# Redesigning a minibinder for Cas5, mutation by mutation

The target is CRISPR-associated protein Cas5 from Bacillota, possibly a single domain of it.

Target sequence: MKGVIFDVEGKFAHFRKIYTNSSSLSYSVPPRTTVQGMIAAMFGLPRDSYYEQWSSRYLHIAVKKNSRTYSMTQTVNYIKAVSTGELNQPKEHTQIPFEIIAGIDRVSYRIYVAFEEEAKTLELSKRVRKEMFAYPPTLGTAFFLADVTYVADVDFIEKAALEFVPVSTVIQTDKVQELKVEEFTLLREKMPRDFECDRTLLPACSYFVEGSGLPLQVKLHSHSSCWLVQYNQQQEYITFM

Starting binder: QEEEREEMRRIYELAQELFQEYLDNGPNRKEAILELYEEYKGFDDRLSEEEFIALFLSGNFYVIMEDFLERAERYLQ

The two are predicted to dock like this:
């Protein structure tokens, strides 16, 4: 299956958690819906126009952390002002937590993309290589513009993982039969995967994330797949979100 | 598209004005922040008004805005 690999990098990220009430918390990696929206923005698709045709059935996305990230929780003492008079004599402080993802030098993610329609994969590759983006790419929201760097055009080769294989990307927990946990920082994130055509979120999926971006040693269920990819003198096993 | 670039140019110009005012006079007035929010939400509507204002009143505002202005300027070239 034809694919394209590119890196998305910046100083900060905010992948707003959607399944929590009144939360400015962030996922440590972009959910599939965020990457879907980033690709749609690169193509200049209208907002809310692509959820069905670019669902996880037709647009395959995998994400790897290229670098260790950490979370900075920012608390602001917001003084509520509901009238002009309150601007002079504020009485209350409201702390608003806002979680920002940062790295030592940068925040960096590797994005692996394959459309079922090969022509769209080739168009994405062209746009990434030529930096032809209708909107500037972002690492989520909140002024966090990103650099997008072409890595490779690839072929993804479907494989079973009945023995342990090193999967370098985020992995759906339901695919995993067995996982080695030693020497890893294992995180579990419940993230959005798909929207209905009316912008309603479908049920979230649970994912394993290695906090430092190291490959996870996994066996998958017999009817689940990983994908082998070779590029730039390296070999990886990935899973689509 | 040219429309998307003009949208980002408007956001950039307002943000640059607010950043300069911050450097000269300290934290921005809420009304000025809301003017930028009205432009920004056309680009990205995932932040609430309160979250957007909180970002401008945060201790990280300087480094966030400095990075944004640099990257937006490169996009607009």
């Amino acid at each position: 299956m034809k694919g394209v690999i590119f890196d998305v990098e910046g100083k900060f990220a905010h992948f707003r958690k959607i399944y929590t009430n009144s939360s400015s918390l962030s996922y440590s990696v972009p959910p599939r819906t965020t990457v879907q929206g980033m690709i749609a923005a690169m193509f200049g698709l209208p907002r809310d126009s692509y959820y069905e045709q670019w669902s996880s059935r037709y647009l395959h996305i995998a994400v790897k952390k290229n670098s260790r990230t950490y979370s900075m929780t920012q608390t602001v003492n917001y003084i509520k002002a509901v009238s002009t008079g309150e601007l002079n004599q504020p009485k209350e402080h409201t702390q608003i937590p806002f979680e920002i993802i940062a790295g030592i030098d940068r925040v960096s993610y590797r994005i692996y993309v394959a459309f079922e329609e090969e022509a769209k994969t080739l168009e994405l590759s062209k746009r990434v290589r030529k930096e032809m983006f209708a909107y500037p790419p972002t690492l989520g929201t909140a002024f966090f513009l990103a650099d997008v760097t072409y890595v490779a055009d690839v072929d993804f080769i479907e494989k079973a993982a009945l023995e342990f294989v090193p999967v370098s990307t985020v992995i759906q927990t339901d695919k995993v039969q067995e996982l080695k946990v030693e020497e890893f920082t294992l995180l579990r994130e419940k993230m959005p995967r798909d929207f209905e055509c009316d912008r309603t979120l479908l049920p979230a999926c649970s994912y394993f994330v290695e906090g430092s971006g190291l490959p996870l040693q996994v066996k998958l269920h017999s009817h689940s797949s990983c994908w082998l990819v070779q590029y730039n003198q390296q070999q990886e096993y990935i899973t689509f979100m | 598209q040219e429309e998307e670039r003009e949208e980002m140019r408007r956001i950039y110009e307002l943000a640059q004005e607010l950043f300069q005012e911050y450097l000269d006079n300290g934290p921005n007035r809420k009304e000025a922040i809301l003017e930028l929010y009205e432009e920004y939400k056309g680009f990205d509507d995932r932040l609430s008004e309160e979250e957007f204002i909180a970002l401008f009143l945060s201790g990280n505002f300087y480094v966030i805005m400095e990075d944004f202005l640099e990257r937006a300027e490169r996009y607009l070239q």

All structures and changes in binding described here are computed predictions, not measurements.

## Leucine in place of Ile11, asparagine in place of Ser48, phenylalanine in place of Tyr75

The binder's Ile11 and Ser48 make no steady contact, while its Tyr75, in helix 4, hydrogen-bonds to the target's Ala134 backbone and rests on Pro136. What follows when these change together?

The trial is predicted to improve binding, and this design becomes the reference, on which further mutations are made. Leu11 reaches the target's Phe143, Asn48 grazes Arg16, and Phe75 lies against Ala134, Tyr135 and Pro136. Added nonpolar packing may outweigh the lost hydrogen bond, though no mutation can be credited alone.

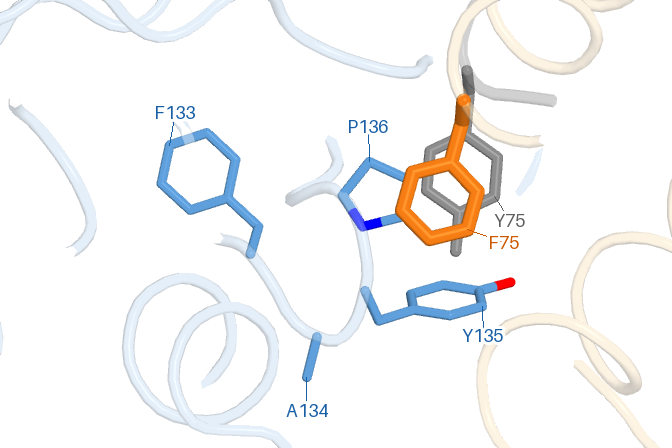
Phenylalanine (new, orange) in place of Tyr75 (old, gray), beside the target's Ala134, Tyr135 and Pro136 (blue). Only one of the repeated predictions is pictured each time, with dashes for its possible hydrogen bonds; the description keeps to bonds found in a majority of the models.

## Aspartate in place of Glu4, tyrosine in place of Lys30, arginine in place of Asp45, glycine in place of Asp67

Glu4 touches the target's Ala134 and Tyr135, Lys30 its Tyr78, and Asp67 its Lys11, while Asp45 forms a salt bridge with its Arg199. How does the binder respond?

It is far less likely to bind, by the model, and has no reliable placement. Arg45 could repel the target's Arg199, and glycine may loosen helix 4.

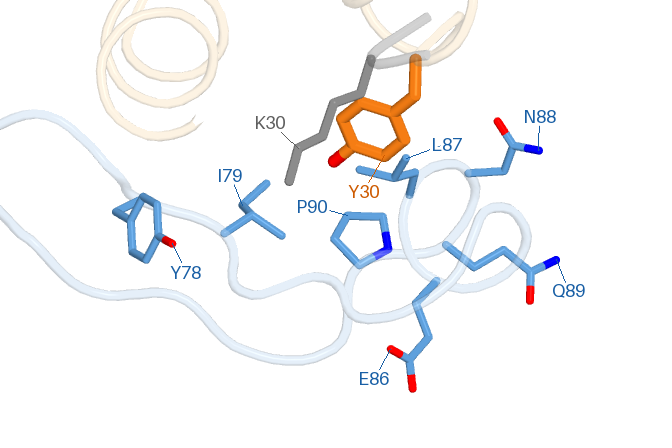
Tyrosine in place of Lys30, near the target's Tyr78 and Ile79.

## Aspartate in place of Phe43, tyrosine in place of Leu47

Phe43, in helix 2, grazes the target's Arg47, and the binder's loop residue Leu47 rests on the target's Thr141. What does more polarity do here?

The calculation strongly disfavors it. Asp43 makes no lasting contact, Tyr47 only brushes the target's Ala142, and the binder's Ala15 and Leu18 leave the target's Phe143. The helices may have shifted around that ring.

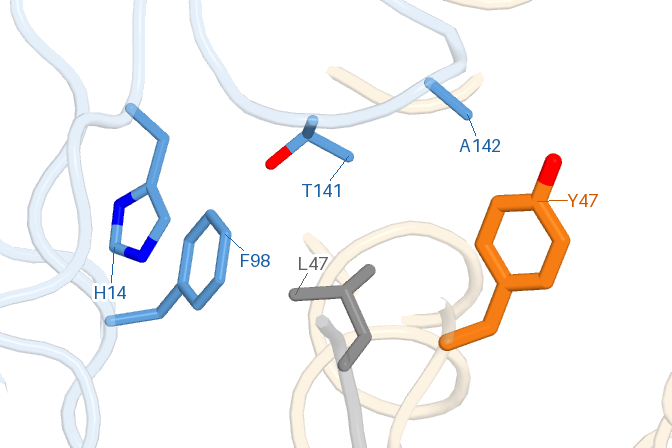
Tyrosine in place of Leu47, with the target's Phe98, Thr141 and Ala142.

## Tyrosine in place of Asp44 and Glu50, valine in place of Phe68, glutamine in place of Arg74

Asp44 hydrogen-bonds to the target's Ala142 backbone, and Glu50 touches its Ile96. In helix 4, Phe68 covers the target's Phe143 and Leu145, and Arg74 pairs with its Asp147. Where does this exchange lead?

To a much poorer predicted binder, with no dependable pose. Valine is probably too small to do the ring's job, and glutamine cannot form a salt bridge, but the causes cannot be separated.

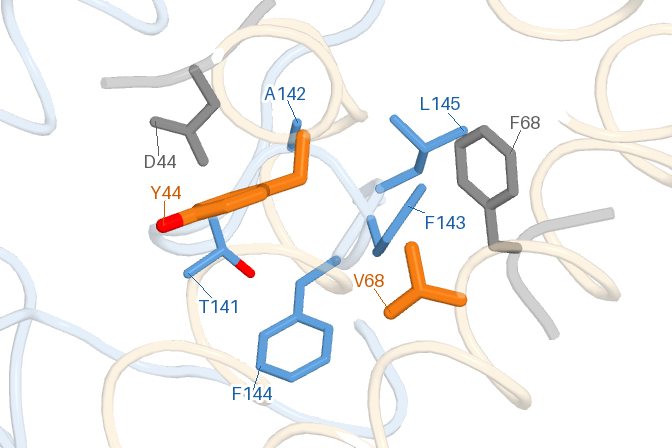
Valine in place of Phe68 and tyrosine in place of Asp44, overlaid on the reference pose near the target's Ala142, Phe143 and Leu145.

## Asparagine in place of Tyr40, glutamate in place of Asp44, tyrosine in place of Glu50 and Phe75

Tyr40 and Asp44 both meet the target's Ala142, and Tyr40 also its Phe143. Glu50 touches the target's Ile96, and Phe75 its Ala134 to Pro136. What is the net effect?

The mutations are predicted to impair binding greatly. Tyr50 spreads over the target's Ser24, Ile96 and Phe98, and Tyr75 regains its hydrogen bond, but Asn40 and Glu44 disengage. Gains elsewhere apparently cannot replace the grip on the target's Ala142 and Phe143.

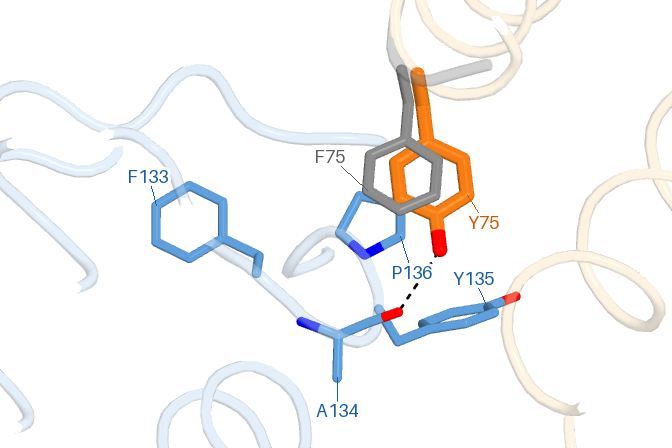
Tyrosine in place of Phe75, beside the target's Ala134, Tyr135 and Pro136.

## Glutamate in place of Leu47, glutamine in place of Asn48, arginine in place of Glu51

Leu47 touches the target's Thr141 and Asn48 skims its Arg16. Glu51, in helix 3, forms a salt bridge with that arginine and touches Ser24 and Phe98. Can the acidic group move from position 51 to 47?

This arrangement is heavily disfavored by the calculation. Glu47 does pair with the target's Arg16, but Arg51 puts a like charge beside it, and Gln48 loses contact. Repulsion and weakened packing on the target's Phe143 are plausible causes.

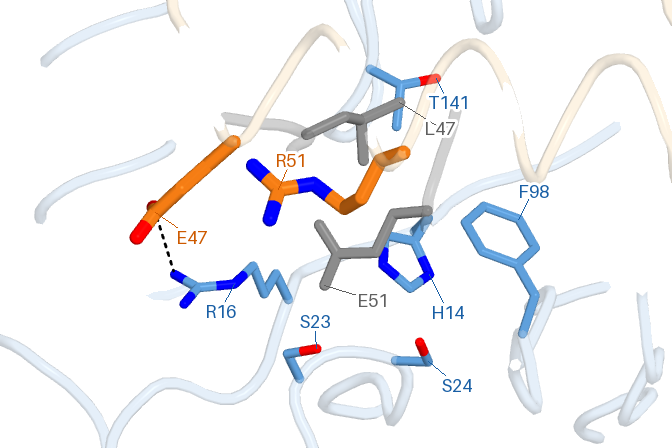
Arginine in place of Glu51 and glutamate in place of Leu47, around the target's Arg16 and Phe98.

## Alanine in place of Met8, serine in place of Asn60, glutamate in place of Arg71, phenylalanine in place of Arg74

Met8 lies on the target's Tyr135, Pro136 and Leu145, and Asn60 lightly meets its Phe12, Met72, Gln74 and Ile100. Both arginines pair with the target's Asp147, and Arg71 also touches Leu145. How does this set fare?

The model finds it much less likely to bind and cannot place it with confidence. The target's Asp147 would lose its partners and face an acid, while alanine would offer less nonpolar surface.

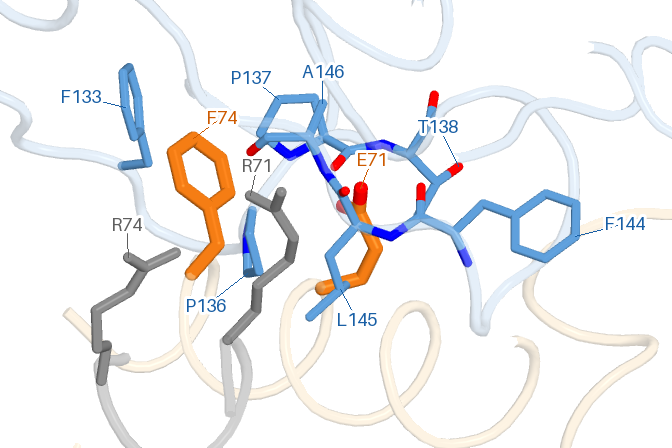
Glutamate in place of Arg71 and phenylalanine in place of Arg74, overlaid on the reference pose near the target's Pro136 and Leu145.

## Arginine in place of Glu7, asparagine in place of Glu51, aspartate in place of Arg71, glycine in place of Ala72

Glu7 touches the target's Tyr135, and Ala72 grazes its Leu145. Glu51 and Arg71 form salt bridges with the target's Arg16 and Asp147, respectively. What comes of redistributing the charges?

Predicted binding is severely impaired, and no trustworthy pose emerges. Again an acid at position 71 may repel the target's Asp147, though glycine could also destabilize the helix.

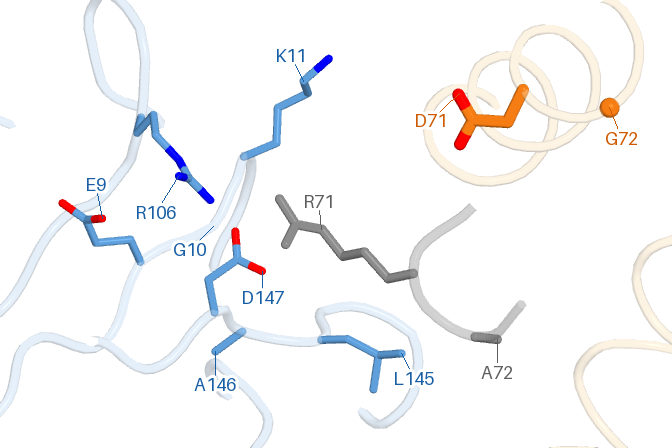
Aspartate in place of Arg71 and glycine in place of Ala72, overlaid on the reference pose near the target's Leu145 and Asp147.

## Tyrosine in place of Leu11, phenylalanine in place of Tyr40

Both residues press on the target's Phe143, and Tyr40 also touches its Ala142. Does it matter which aromatic or aliphatic groups sit here?

The result is a poorer predicted binder. Phe40 keeps only the target's Phe143, Tyr11 moves to Ala142, and the binder's Met8 loses the target's Tyr135 and Leu145. The bulkier residue at position 11 may displace helix 1.

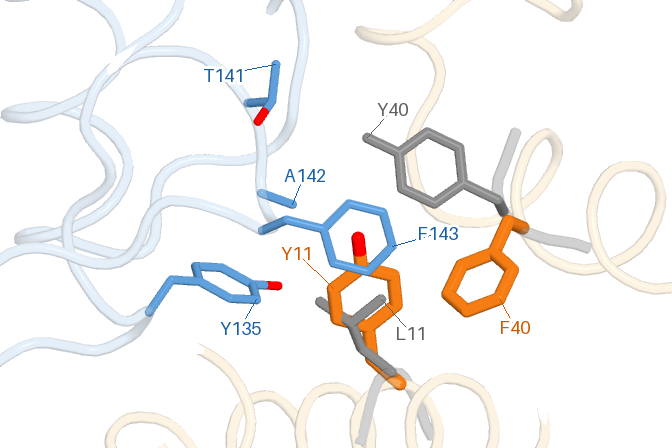
Phenylalanine in place of Tyr40 and tyrosine in place of Leu11, near the target's Ala142 and Phe143.

## Isoleucine in place of Leu55, asparagine in place of Met65, tyrosine in place of Arg71

Leu55 and Met65 flank the target's Phe143, with Leu55 also on Phe98, while Arg71 engages its Leu145 and Asp147. What happens on replacing them?

Binding becomes far less likely, by the model, and the pose is uncertain. Polar asparagine probably suits the nonpolar patch poorly, and tyrosine lacks the charge for the target's Asp147.

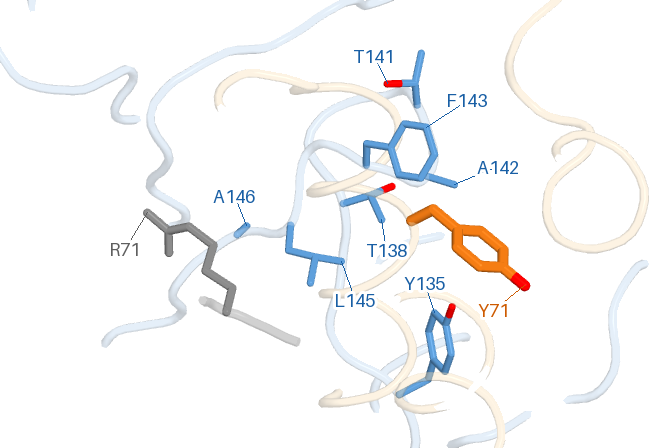
Tyrosine in place of Arg71, overlaid on the reference pose near the target's Phe143 and Leu145.

## Tryptophan in place of Glu4, tyrosine in place of Leu55

Glu4 rests on the target's Ala134 and Tyr135, and Leu55 on its Phe98 and Phe143. What do large rings bring?

They are predicted to impair binding sharply. Trp4 touches only the target's Tyr135, and although Tyr55 adds Phe144, the binder's Gly59 loses its backbone hydrogen bond to the target's Gln74. The extra bulk may push neighbors out of position.

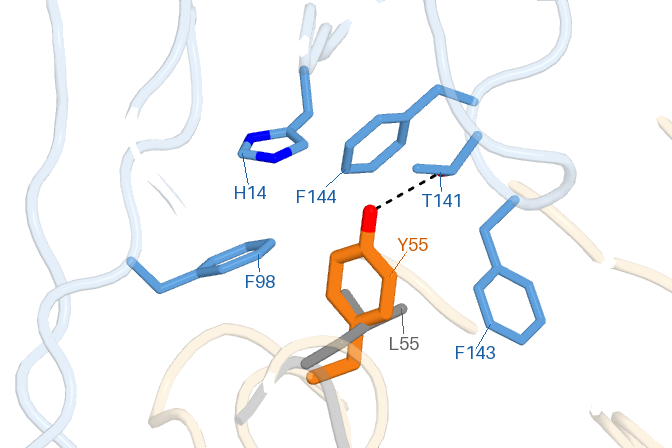
Tyrosine in place of Leu55, among the target's Phe98, Phe143 and Phe144.

## Lysine in place of Glu4, aspartate in place of Glu51

Glu4 borders the target's Ala134 and Tyr135, and Glu51 pairs with its Arg16. What if one acid becomes basic and the other shorter?

Predicted binding is essentially unchanged, so the reference stays. Lys4 keeps the old contacts and adds the target's Gly44 and a hydrogen bond to its Leu45 backbone. Asp51 still touches the target's Ser24 and Phe98 but loses the salt bridge. Either the effects cancel or both are small.

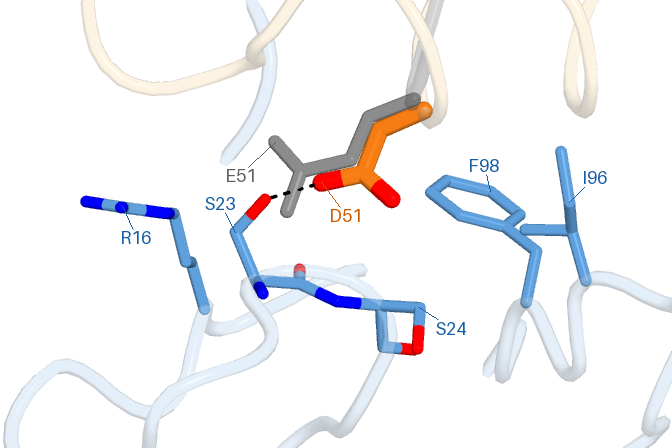
Aspartate in place of Glu51, near the target's Arg16, Ser24 and Phe98.

## Arginine in place of Glu7, proline in place of Asn60, tyrosine in place of Phe75

Glu7 and Phe75 both touch the target's Tyr135, while Asn60, at the start of helix 4, grazes its Phe12, Met72, Gln74 and Ile100. How is this combination judged?

It is a far poorer predicted binder. Arg7 disengages, Pro60 only brushes the target's Gln74 and Ile100, and Tyr75 trades Tyr135 for the Ala134 hydrogen bond. With the binder's Met8 also losing contacts, thinner packing around the target's Tyr135 may be responsible.

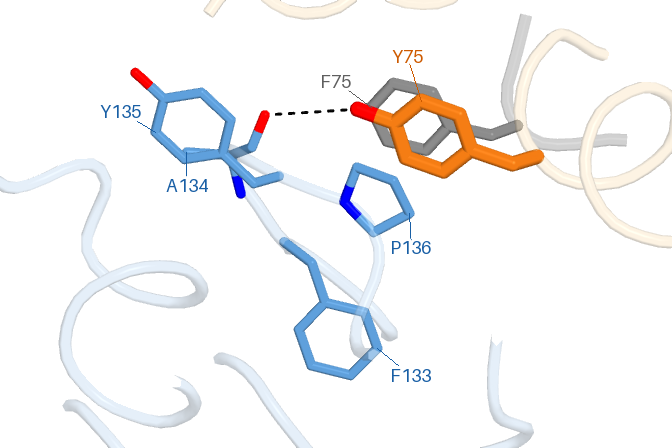
Tyrosine in place of Phe75, against the target's Phe133 to Pro136.

## Lysine in place of Tyr40, glycine in place of Asn48, methionine in place of Glu51

Tyr40 covers the target's Ala142 and Phe143, while Asn48 skims its Arg16 and Glu51 pairs with it. Which way does the prediction move?

The calculation disfavors the trial by a wide margin. Met51 finds the target's His14, Phe98 and Thr141, but Lys40 and Gly48 hold nothing steadily. As in the trial with asparagine at position 40, the binder's Leu18 leaves the target's Phe143, suggesting that the ring of Tyr40 helps organize this patch.

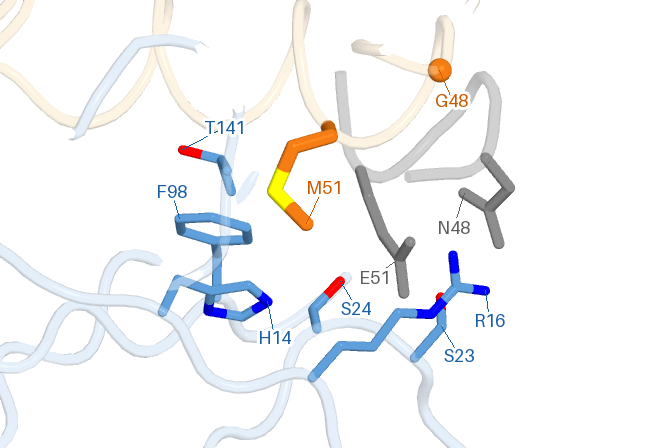
Methionine in place of Glu51 and glycine in place of Asn48, near the target's His14, Arg16 and Phe98.

## Phenylalanine in place of Met8, serine in place of Arg46

Met8 touches the target's Tyr135, Pro136 and Leu145. The loop residue Arg46 hydrogen-bonds to the target's Gly140 backbone and, through its own backbone, to Arg16. How much do these side chains matter?

By the model, the variant is about as likely to bind, and the reference stands. Phe8 keeps the target's Pro136 and Leu145, while Ser46 makes only glancing contacts. Position 8 seems to accept another large nonpolar residue, and the arginine appears dispensable.

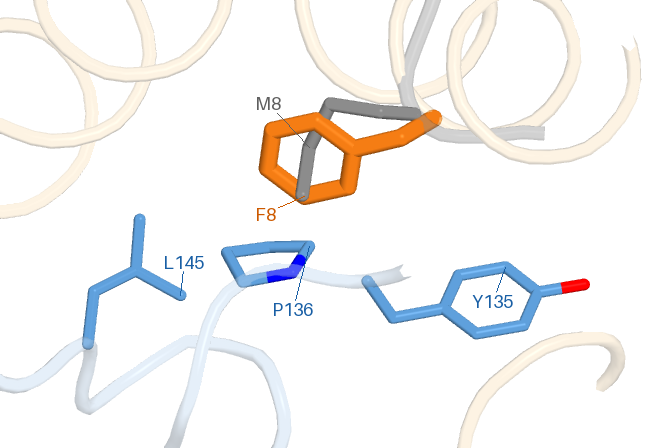
Phenylalanine in place of Met8, with the target's Tyr135, Pro136 and Leu145.

## Glutamate in place of Val63, lysine in place of Arg71

Val63 touches the target's Lys11 and Phe12, and Arg71 its Leu145 and Asp147. What do these mutations in helix 4 do?

They give a better predicted binder, which becomes the reference. Glu63 keeps valine's contacts and adds a salt bridge to the target's Lys11. Lys71 preserves the Asp147 pairing and gains a hydrogen bond to the target's Leu145 backbone. Both plausibly add polar interactions without sacrificing packing.

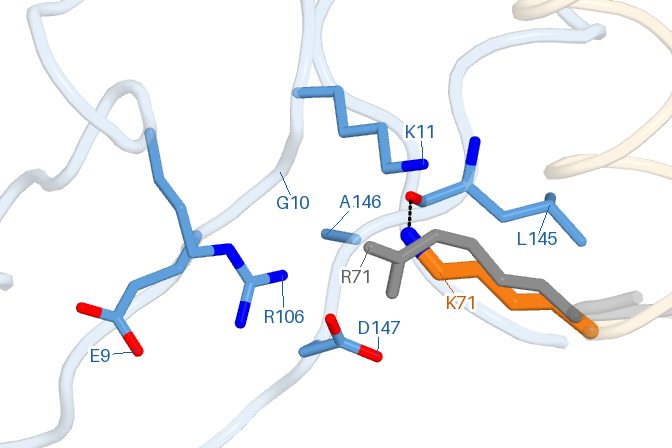
Lysine in place of Arg71, beside the target's Leu145 and Asp147.

## Arginine in place of Glu4, serine in place of Arg46, methionine in place of Phe56, leucine in place of Asn60

Glu4 touches the target's Ala134 and Tyr135, Arg46 bonds to its Arg16 and Gly140, and Asn60 rests on its Phe12. Phe56 has no steady partner. What is the combined effect?

The calculation favors this design, and it becomes the reference. Leu60 settles against the target's Phe12, Met72, Gln74 and Ile100, and Met56 reaches Phe143. Arg4 keeps the old contacts, and Ser46 retains the backbone bond to the target's Arg16. New nonpolar packing is the likeliest explanation, although no mutation is tested alone.

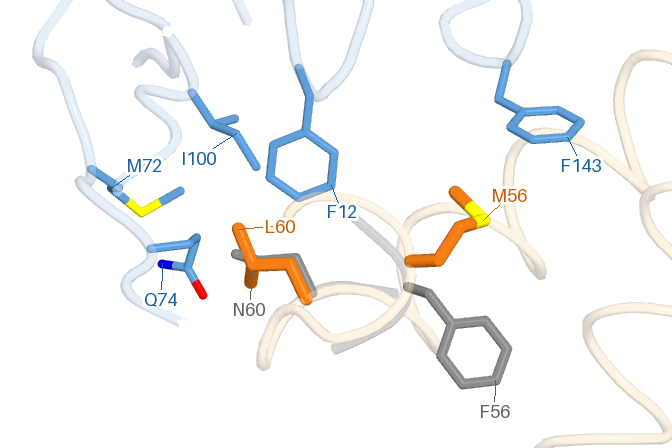
Leucine in place of Asn60 and methionine in place of Phe56, with the target's Phe12, Met72, Ile100 and Phe143.

## Phenylalanine in place of Asn48, arginine in place of Phe68

Asn48 grazes the target's Arg16, and Phe68 lies on its Phe143 and Leu145. What if one position gains a ring and the other loses it?

The pair is predicted to impair binding substantially. Phe48 leans on the target's Arg16, and Arg68 keeps the old contacts while hydrogen-bonding to the backbone of Ala142 and Phe143. However, the binder's Glu7 and Met8 lose the target's Tyr135. Burying a charge among nonpolar groups may cost more than the new bonds repay.

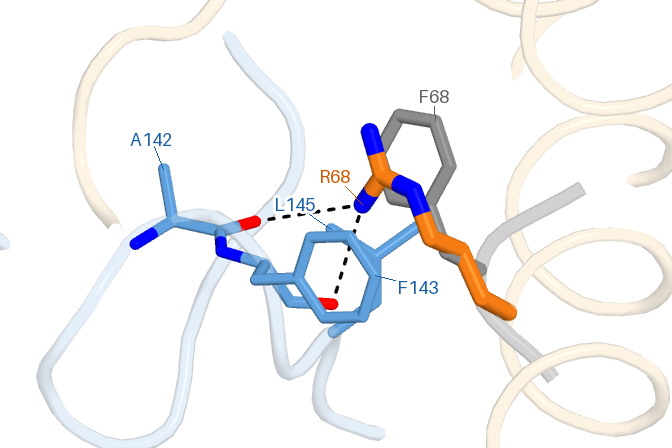
Arginine in place of Phe68, with the target's Ala142, Phe143 and Leu145.

## The best design and what Cas5 asks of a binder

The best design carries Arg4, Leu11, Ser46, Asn48, Met56, Leu60, Glu63, Lys71 and Phe75. It is a far better predicted binder than the starting design, with a confidently modelled interface.

Final binder: QEERREEMRRLYELAQELFQEYLDNGPNRKEAILELYEEYKGFDDSLNEEEFIALMLSGLFYEIMEDFLEKAERFLQ

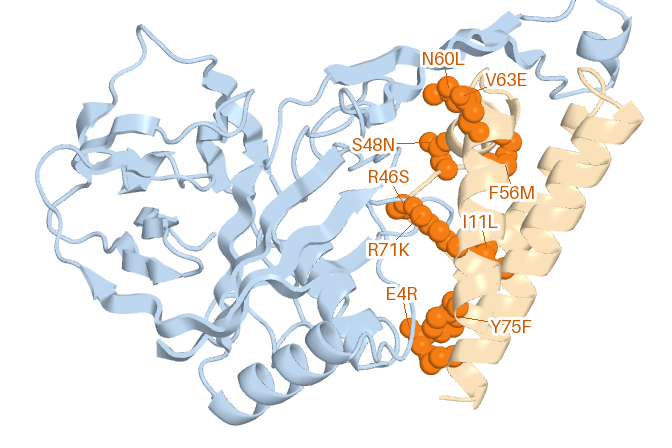
The final complex, with the target pale blue, the binder pale orange and side chains that differ from the start as orange spheres.

The predictions favor a nonpolar cradle for the target's Phe143, built from the binder's Leu11, Ala15, Leu18, Tyr40, Met56, Met65 and Phe68. Nearby, they favor large nonpolar residues at binder positions 8 and 75 against the target's Pro136, leucines at 47 and 55 against its Phe98, and leucine at 60 against its Phe12, Met72 and Ile100.

Around this core, the favored designs keep Asp44 bonded to the target's Ala142 backbone, acids at binder positions 45 and 51 near its Arg199 and Arg16, and a basic residue at 71 facing its Asp147. Glu63 also belongs to the favored set, though its salt bridge is absent from the final model. Binder positions 4 and 46 appear more forgiving.

Since every trial combines mutations, the cautions are inferences. The predictions argue against like charges facing each other, losing the aromatic ring at binder position 40 or 68, and crowding tyrosine into positions 11, 47 or 55. An added hydrogen bond is not expected to help if the packing around the target's Phe143 and Tyr135 suffers for it.